# Side-chain replacements in a nanobody designed against a VRR-NUC domain containing protein

Target, a VRR-NUC domain containing protein: MKESEVQRKITLQLEKRGWIVVKLIKTTMNGIPDLMALKDGKTVFIEVKTDNGVTSELQKFRHEKLRSQGFAVYVCTSFDEISLFF

Starting nanobody (both chains are numbered sequentially): QVQLVETGGGLVQTGGSLRLSCKASGRTFSLASVGWFRQAPGKERDFVAKIRLVDGATTYADSVKGRFTISRDNASNMVYLLMNNLKPEDTAVYYCAASHYLSLSLTGTEYFDYWGQGTQVTVSS

Structure prediction before any mutation:
């Protein structure tokens, strides 16, 4: 399954549960996660990897910067994994 | 910014039991799973078991299924590895490792973001 299809399924599943989901396509920051999910004052970032992909060093750096500010950043490979949290 | 500290290693005879503990501290709120790896002398670091923190789901290496049990206590940020029926081939340094990955099937070292210093387990014949 293509990464874009996984992202779309994750978005639909989260929206079904009341989250606002923003796809982060072009930002001022390289390595930003693919999706930003918002609900009840919480923000969770989601990096989507397919084909057993590994986060790049730039992504790891950016994810840690976000975590240092109190935001959770998860890496997932399928939309089924997201249903566990939402 | 996550620290992992293993305790509970030691010397035990064949057929014996040990319980390893891993204490996580720091920014643990974004961790998805915690697991154990082991490394025997001259060998690569091998996956042993992991537990997904949100739901307690587990996966094990085939070589330890039925003998080892991973468990967690989220309130104390502790993960445990109970090792029963130990064999000499279980002799290794055991490492606690933590991951931001939600998948249970990703068990390679490249999917784990933080590592402890390791604790020696020696199983005598």
């Amino acid at each position: 399954m293509k990464e874009s299809e996984v992202q779309r399924k994750i978005t639909l599943q989260l929206e079904k549960r009341g989250w606002i989901v923003v796809k982060l396509i072009k930002t001022t920051m390289n390595g930003i996660p693919d999706l930003m999910a918002l609900k009840d004052g919480k923000t969770v970032f989601i990096e989507v990897k397919t084909d057993n992909g590994v986060t790049s060093e730039l992504q790891k750096f950016r994810h840690e910067k976000l975590r240092s500010q109190g935001f959770a950043v998860y890496v997932c490979t399928s939309f089924d994994e997201i249903s566990l949290f939402f | 910014q996550v620290q992992l500290v293993e305790t509970g290693g030691g010397l035990v005879q064949t057929g014996g039991s040990l319980r390893l503990s891993c204490k996580a501290s720091g920014r643990t709120f974004s961790l998805a799973s915690v697991g154990w790896f082991r490394q025997a002398p001259g060998k690569e670091r091998d996956f042993v078991a992991k537990i997904r923190l949100v739901d307690g789901a587990t996966t094990y290496a085939d070589s330890v299924k039925g003998r080892f049990t991973i468990s967690r206590d989220n309130a104390s940020n502790m993960v445990y590895l109970l090792m029963n029926n130990l064999k000499p081939e279980d002799t290794a340094v055991y490492y606690c490792a933590a991951s931001h990955y939600l998948s249970l099937s990703l068990t390679g070292t490249e999917y784990f973001d933080y590592w402890g210093q390791g604790t020696q387990v020696t199983v005598s014949s």

All structures and changes in binding described here are predictions, not measurements.

## Round 1: V54->L

The interface with the target after V54->L is plausibly more stable. In the binder's CDR2, valine rests against target L84 and F85, whereas leucine lies against L84 and the strand residue Y74. The longer side chain probably reaches further across this hydrophobic patch. The variant becomes the working design.

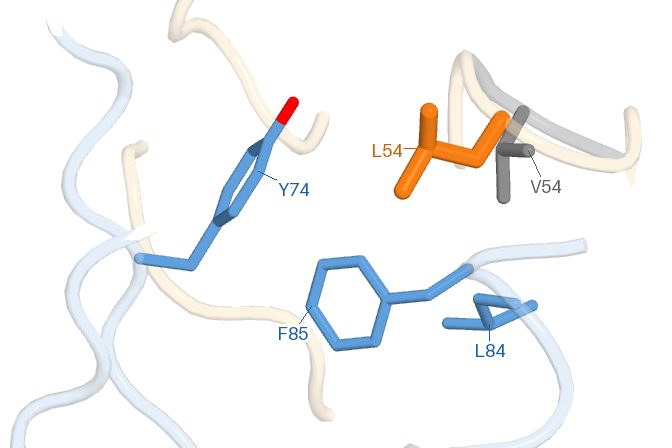
Binder V54->L beside target Y74, L84 and F85, with the old side chain gray, the new one orange and target residues blue. The close-ups each come from a single predicted structure, whose polar contacts are dashed; the text counts only contacts that most of the models share.

## Round 2: H100->Y + S105->R

The effect of H100->Y + S105->R, both in CDR3, is predicted to be stronger binding. Tyrosine gives up histidine's hydrogen bond to target R67 but keeps the packing there and the backbone pairing with target V75. Arginine hydrogen-bonds to target N52, where the short serine had no lasting contact. Binder R27 also gains a salt bridge to target E64 and contact with R67. The replacements' separate contributions are unknown, and both are carried forward.

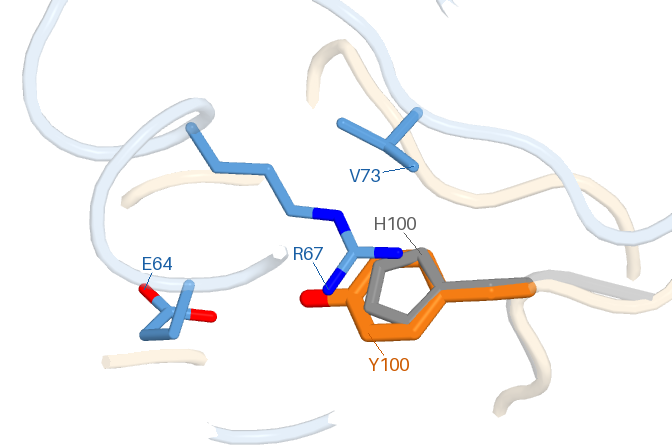
Binder H100->Y with target E64, R67 and V73.

## Round 3: S30->N + E110->D + Y114->T

With S30->N + E110->D + Y114->T on the binder, predicted affinity falls below that of the working design. N30 in CDR1 keeps serine's hydrogen bonds to target R67 and the V73 backbone, and D110 in CDR3 still meets target V54. T114, however, loses tyrosine's hydrogen bond to target E64, and binder F29 leaves R67. Threonine's short reach may outweigh the hydrogen bonds gained by binder Y101 and R105. The working design is unchanged.

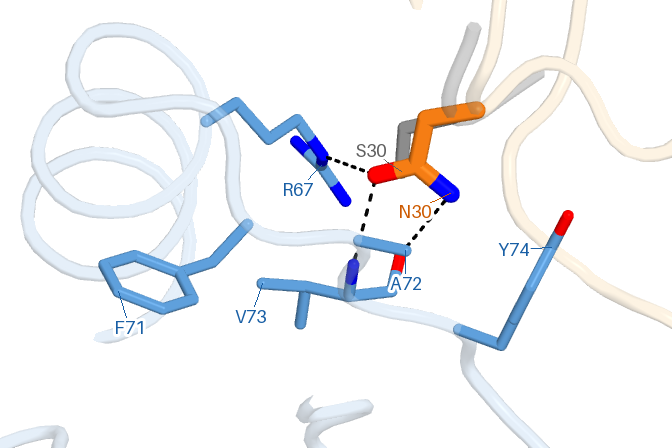
Binder S30->N with target R67, F71, A72, V73 and Y74.

## Round 4: L54->V + S99->A + E110->K

After L54->V + S99->A + E110->K, the modelled interface is much less stable. Binder L54, here touching target L84 and F85, reverts to a valine that meets only F85. Position 99 in CDR3 has no persistent contact either way, and K110 still lies against target V54 despite its reversed charge. Binder S30 loses its hydrogen bond to target R67. Undoing round 1 probably contributes, but its share is uncertain. All three replacements are dropped.

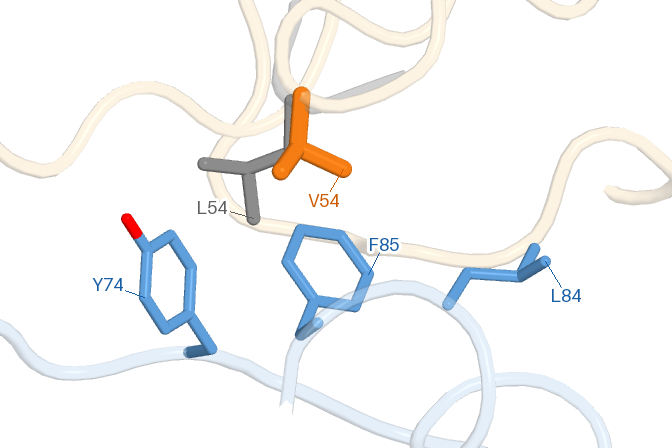
Binder L54->V with target Y74, L84 and F85.

## Round 5: L31->I + S33->N + Y114->K

Binding is expected to strengthen with L31->I + S33->N + Y114->K. In CDR1, position 31 only grazes target Y74 before and after, and position 33 stays out of regular contact. At the end of CDR3, lysine turns a hydrogen bond with target E64 into a salt bridge, a plausible but not isolated source of the gain.

Binder R27 exchanges its contacts with target E64 and R67 for a hydrogen bond to the S68 backbone, and the backbone of binder F29 bonds to target Y74. All three replacements enter the working design.

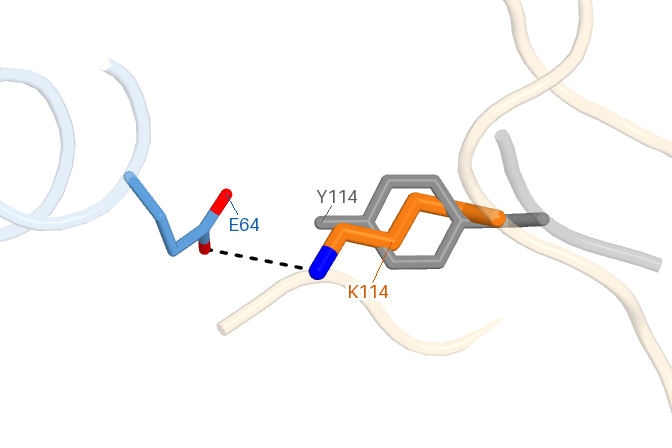
Binder Y114->K with target E64.

## Round 6: A32->L

Variant A32->L has far lower predicted affinity than the working design. The CDR1 alanine sits against target Y74, and with leucine the complex cannot be modelled reliably. There are thus no new contacts to interpret, but the space beside the aromatic ring may admit little more than a methyl group. Alanine stays.

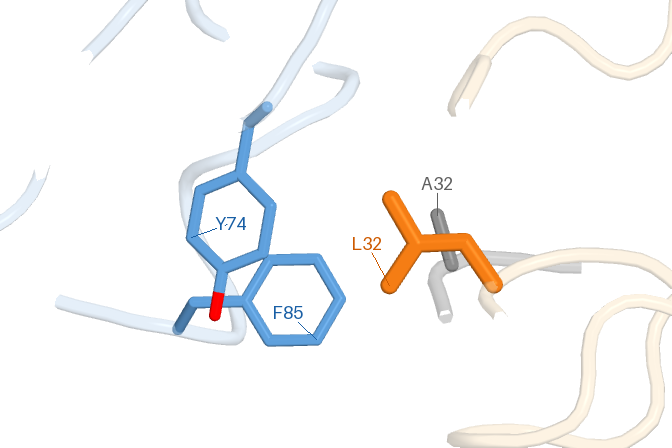
Binder A32->L with target Y74 and F85.

## Round 7: Y111->N

The interface after Y111->N is plausibly much less stable. This CDR3 tyrosine covers target loop residues N52 and V54 and hydrogen-bonds to the N52 backbone. Asparagine makes no sustained contact, and binder R105 also loses its bond to target N52. Polarity alone seems insufficient without the ring's reach and surface. Tyrosine is retained.

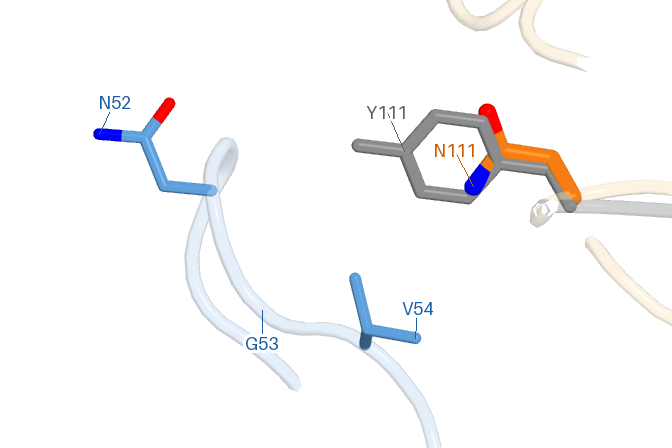
Binder Y111->N with target N52, G53 and V54.

## Round 8: D55->E + L106->I

The effect of D55->E + L106->I is predicted to be weaker binding. Either acid at CDR2 position 55 only skims target L84. In CDR3, leucine rests on target N52 but isoleucine does not, perhaps because it branches closer to the backbone. Binder S30 and R105 lose their hydrogen bonds to target R67 and N52, respectively. New links from binder D113 to target K60 and from binder Y101 to the target G53 backbone apparently do not compensate. Neither replacement is kept.

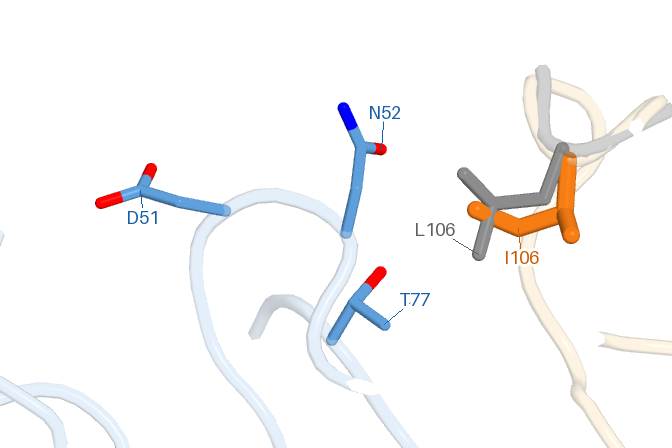
Binder L106->I with target D51, N52 and T77.

## Round 9: L102->W

With L102->W on the binder, computed affinity drops sharply. Both residues at this CDR3 position contact target Y74, C76, E81 and F85 and pair with the V75 backbone. Binder S30 loses contact with target A72, while binder Y101 gains a hydrogen bond to T55. These small changes do not explain so large a decline; the indole may fit poorly in a site shaped for leucine. L102 remains.

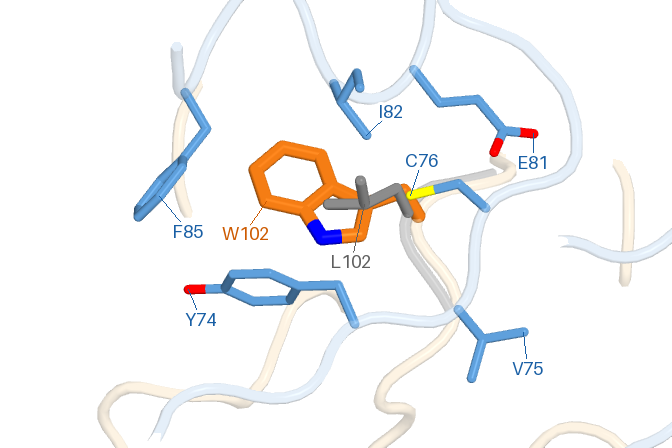
Binder L102->W with target Y74, V75, C76, E81, I82 and F85.

## Round 10: A32->M + Y101->N + E110->K

A32->M + Y101->N + E110->K leaves the predicted interface much less stable. M32 loses alanine's contact with target Y74. In CDR3, N101 still touches target V75 but lacks tyrosine's bond to the T55 backbone, and K110 stays against target V54.

The binder shifts: its I31 settles against target Y74 and F85 and its R105 pairs with D51, while its R27 and F29 leave target S68 and G70. Crowding at position 32 would agree with round 6, though the other replacements may contribute. The variant is discarded.

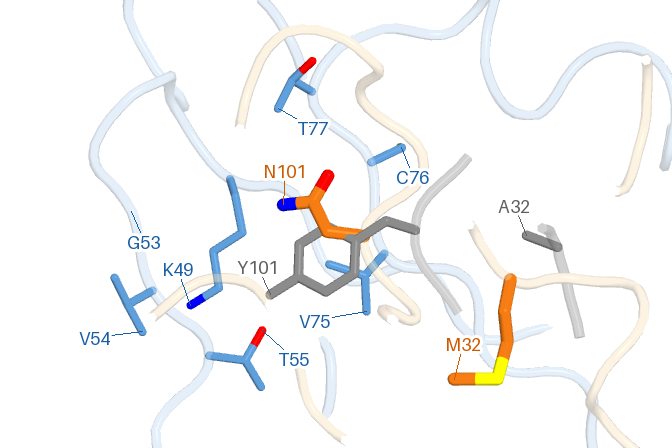
Binder Y101->N and A32->M with target K49, G53, V54, T55, V75, C76 and T77.

## Round 11: F29->M + Y101->L

Binding is expected to become much weaker with F29->M + Y101->L. In the working design, F29 in CDR1 spreads over target R67, G70, F71 and A72, while Y101 contacts target V75 and bonds to the T55 backbone. The variant yields no trustworthy binding geometry. Losing either flat ring, or the tyrosine hydroxyl, could be responsible. Both aromatic residues stay.

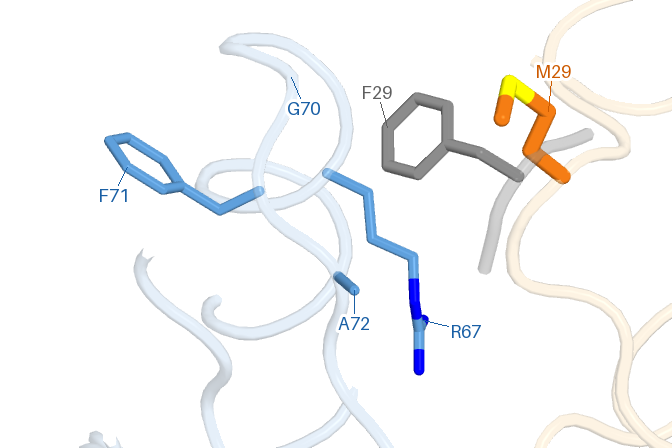
Binder F29->M with target R67, G70, F71 and A72.

## Round 12: R52->W

Variant R52->W falls far below the working design in predicted affinity. The CDR2 arginine lies against target L84. Tryptophan touches both L84 and F85, yet binder S30 loses its hydrogen bond to target R67. The contacts account poorly for the size of the loss, although arginine's long, flexible chain or its charge may suit this position better. The replacement is not adopted.

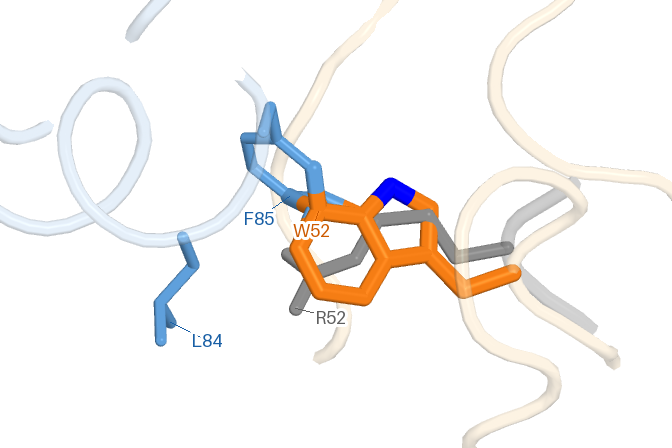
Binder R52->W with target L84 and F85.

## Round 13: Y101->F + L102->M

The interface after Y101->F + L102->M is plausibly much less stable. F101 lies against target V54, T55 and V75 but has no hydroxyl for the bond to the T55 backbone. M102 keeps the V75 backbone pairing and leucine's other contacts, except that with target F85. Either loss could matter, so even conservative changes appear costly in this stretch of CDR3. The working design stands.

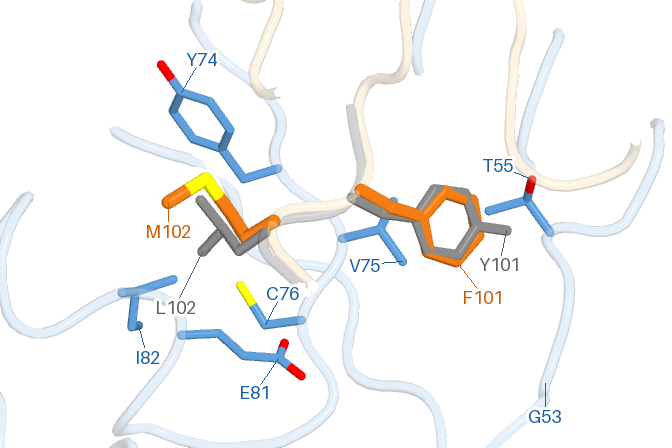
Binder L102->M and Y101->F with target G53, T55, Y74, V75, C76, E81 and I82.

## Round 14: F29->W + R52->L

The effect of F29->W + R52->L is expected to be much weaker binding. Of phenylalanine's target partners, W29 retains only G70, and L52 makes only marginal contact with target L84. Binder S30 also loses its packing against target R67 and its bond to the V73 backbone. The larger ring may unseat CDR1, although its effect cannot be separated from the loss of arginine. Both replacements are dropped.

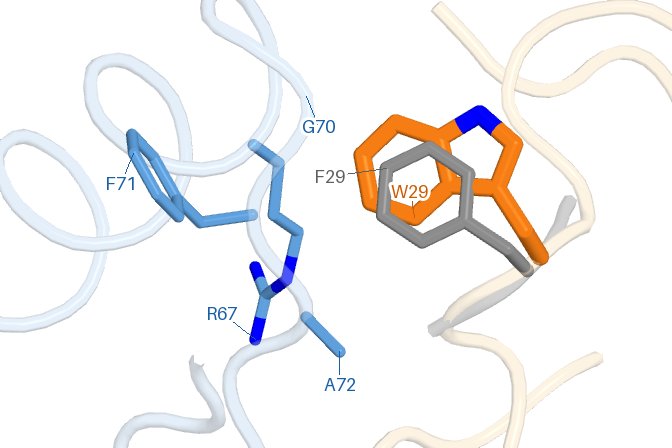
Binder F29->W with target R67, G70, F71 and A72.

## Round 15: Y101->L + L102->D + R105->K

With Y101->L + L102->D + R105->K, predicted affinity is greatly reduced. The original CDR3 residues engage target T55 and V75, the patch around Y74 and F85, and N52, respectively. The variant cannot be placed on the target with confidence. Aspartate would put a negative charge among hydrophobic groups and near target E81, a plausible penalty on top of losing the tyrosine. None is carried forward.

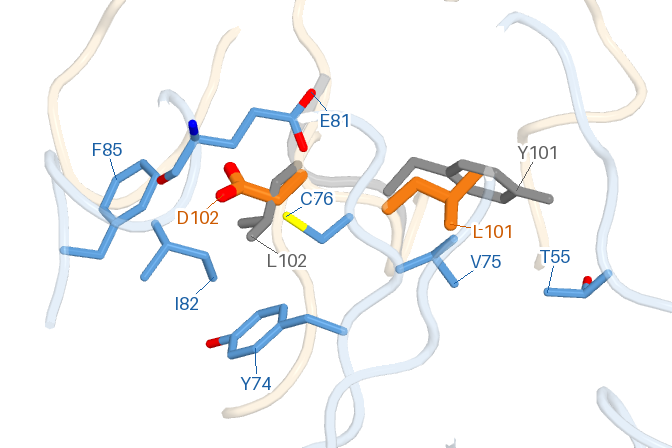
Binder L102->D and Y101->L, laid onto the earlier design's pose, with target T55, Y74, V75, C76, E81, I82 and F85.

## Round 16: S30->I + L106->K

After S30->I + L106->K, the modelled interface is less stable. I30 still touches target R67 and A72 but cannot make serine's hydrogen bonds to R67 and the V73 backbone, and binder F29 leaves target F71 and A72. K106 replaces leucine's packing against target N52 with hydrogen bonds to N52 and the D51 backbone, while binder R105 loses its own bond to N52. These gains may not offset the loosening of CDR1. The variant is set aside.

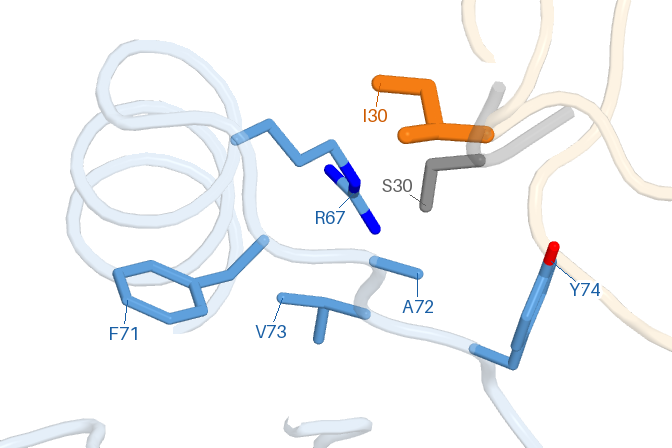
Binder S30->I with target R67, F71, A72, V73 and Y74.

## Round 17: R52->N + L54->I

Binding is expected to weaken with R52->N + L54->I. Asparagine at binder position 52 only brushes target L84, against which arginine rested. Position 54 is peripheral in this comparison, with leucine lightly touching target Y74 and F85 and isoleucine lightly touching L84. Reduced CDR2 contact with the helix is a possible cause. The working design keeps R52 and L54.

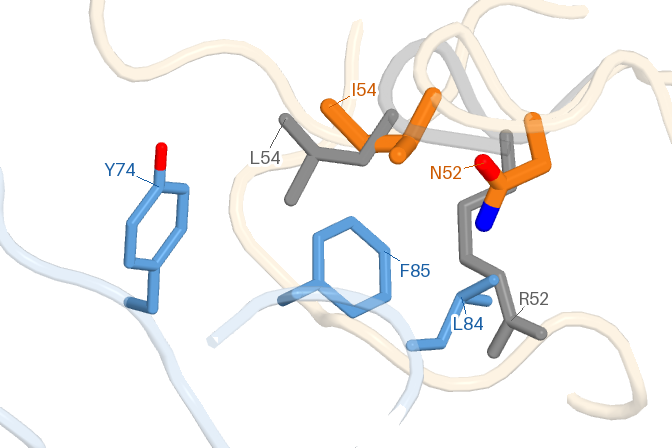
Binder L54->I and R52->N with target Y74, L84 and F85.

## Round 18: R52->G + L106->Y

Variant R52->G + L106->Y has much lower computed affinity than the working design. Glycine removes the contact with target L84. Y106 stays against target N52 and adds packing and a hydrogen bond with T77. Binder Y101 gains a bond to the target G53 backbone, but binder R105 again loses its bond to N52. The added contacts seem unable to repay these losses, and neither replacement is retained.

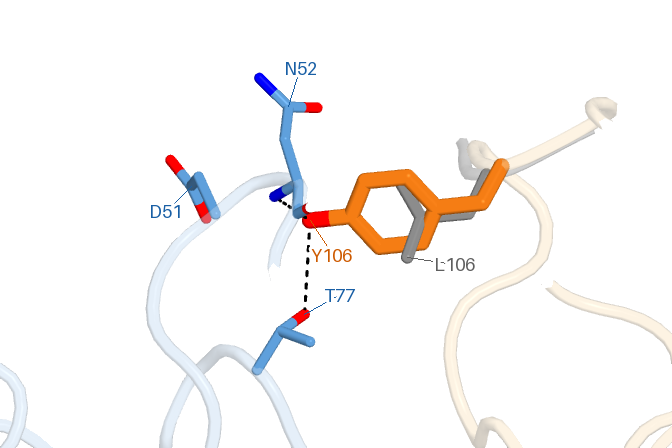
Binder L106->Y with target D51, N52 and T77.

## Final design

The best design is that of round 5, carrying L31->I + S33->N + V54->L + H100->Y + S105->R + Y114->K. It is predicted to bind far better than the starting nanobody, and its interface is modelled with confidence.

Final sequence: QVQLVETGGGLVQTGGSLRLSCKASGRTFSIANVGWFRQAPGKERDFVAKIRLLDGATTYADSVKGRFTISRDNASNMVYLLMNNLKPEDTAVYYCAASYYLSLRLTGTEYFDKWGQGTQVTVSS

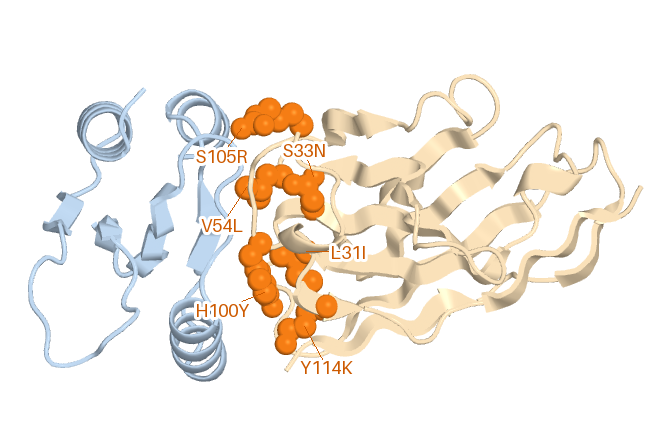
The final complex, with the target pale blue, the binder pale orange and side chains that differ from the start as orange spheres.

## What this target wants from a binder

The predictions favor a CDR3 that pairs with the target strand at V75 through the backbones of binder Y100 and L102. Position 102 suits leucine, against target Y74, C76, E81 and F85, and position 101 suits tyrosine, whose hydroxyl can reach the target T55 backbone. The target loop at N52 and V54 is best served by binder Y111, L106 and R105. Lysine at binder 114 complements target E64, although its benefit, like those of Y100 and R105, appears only in combination.

In CDR1, the models favor phenylalanine at 29 over target R67 and G70 to A72, a small hydrogen-bonding serine at 30, and alanine at 32 against target Y74. In CDR2, they favor arginine at 52 against target L84 and leucine over valine at 54.

The predictions argue against added bulk at binder 32 or 102, asparagine at 111 and tryptophan at 52. Mostly on evidence from combined replacements, they also discourage altering F29, Y101 or L106, shortening R52, or placing an acid at 102. New contacts seldom improve predicted binding when these established ones are disturbed.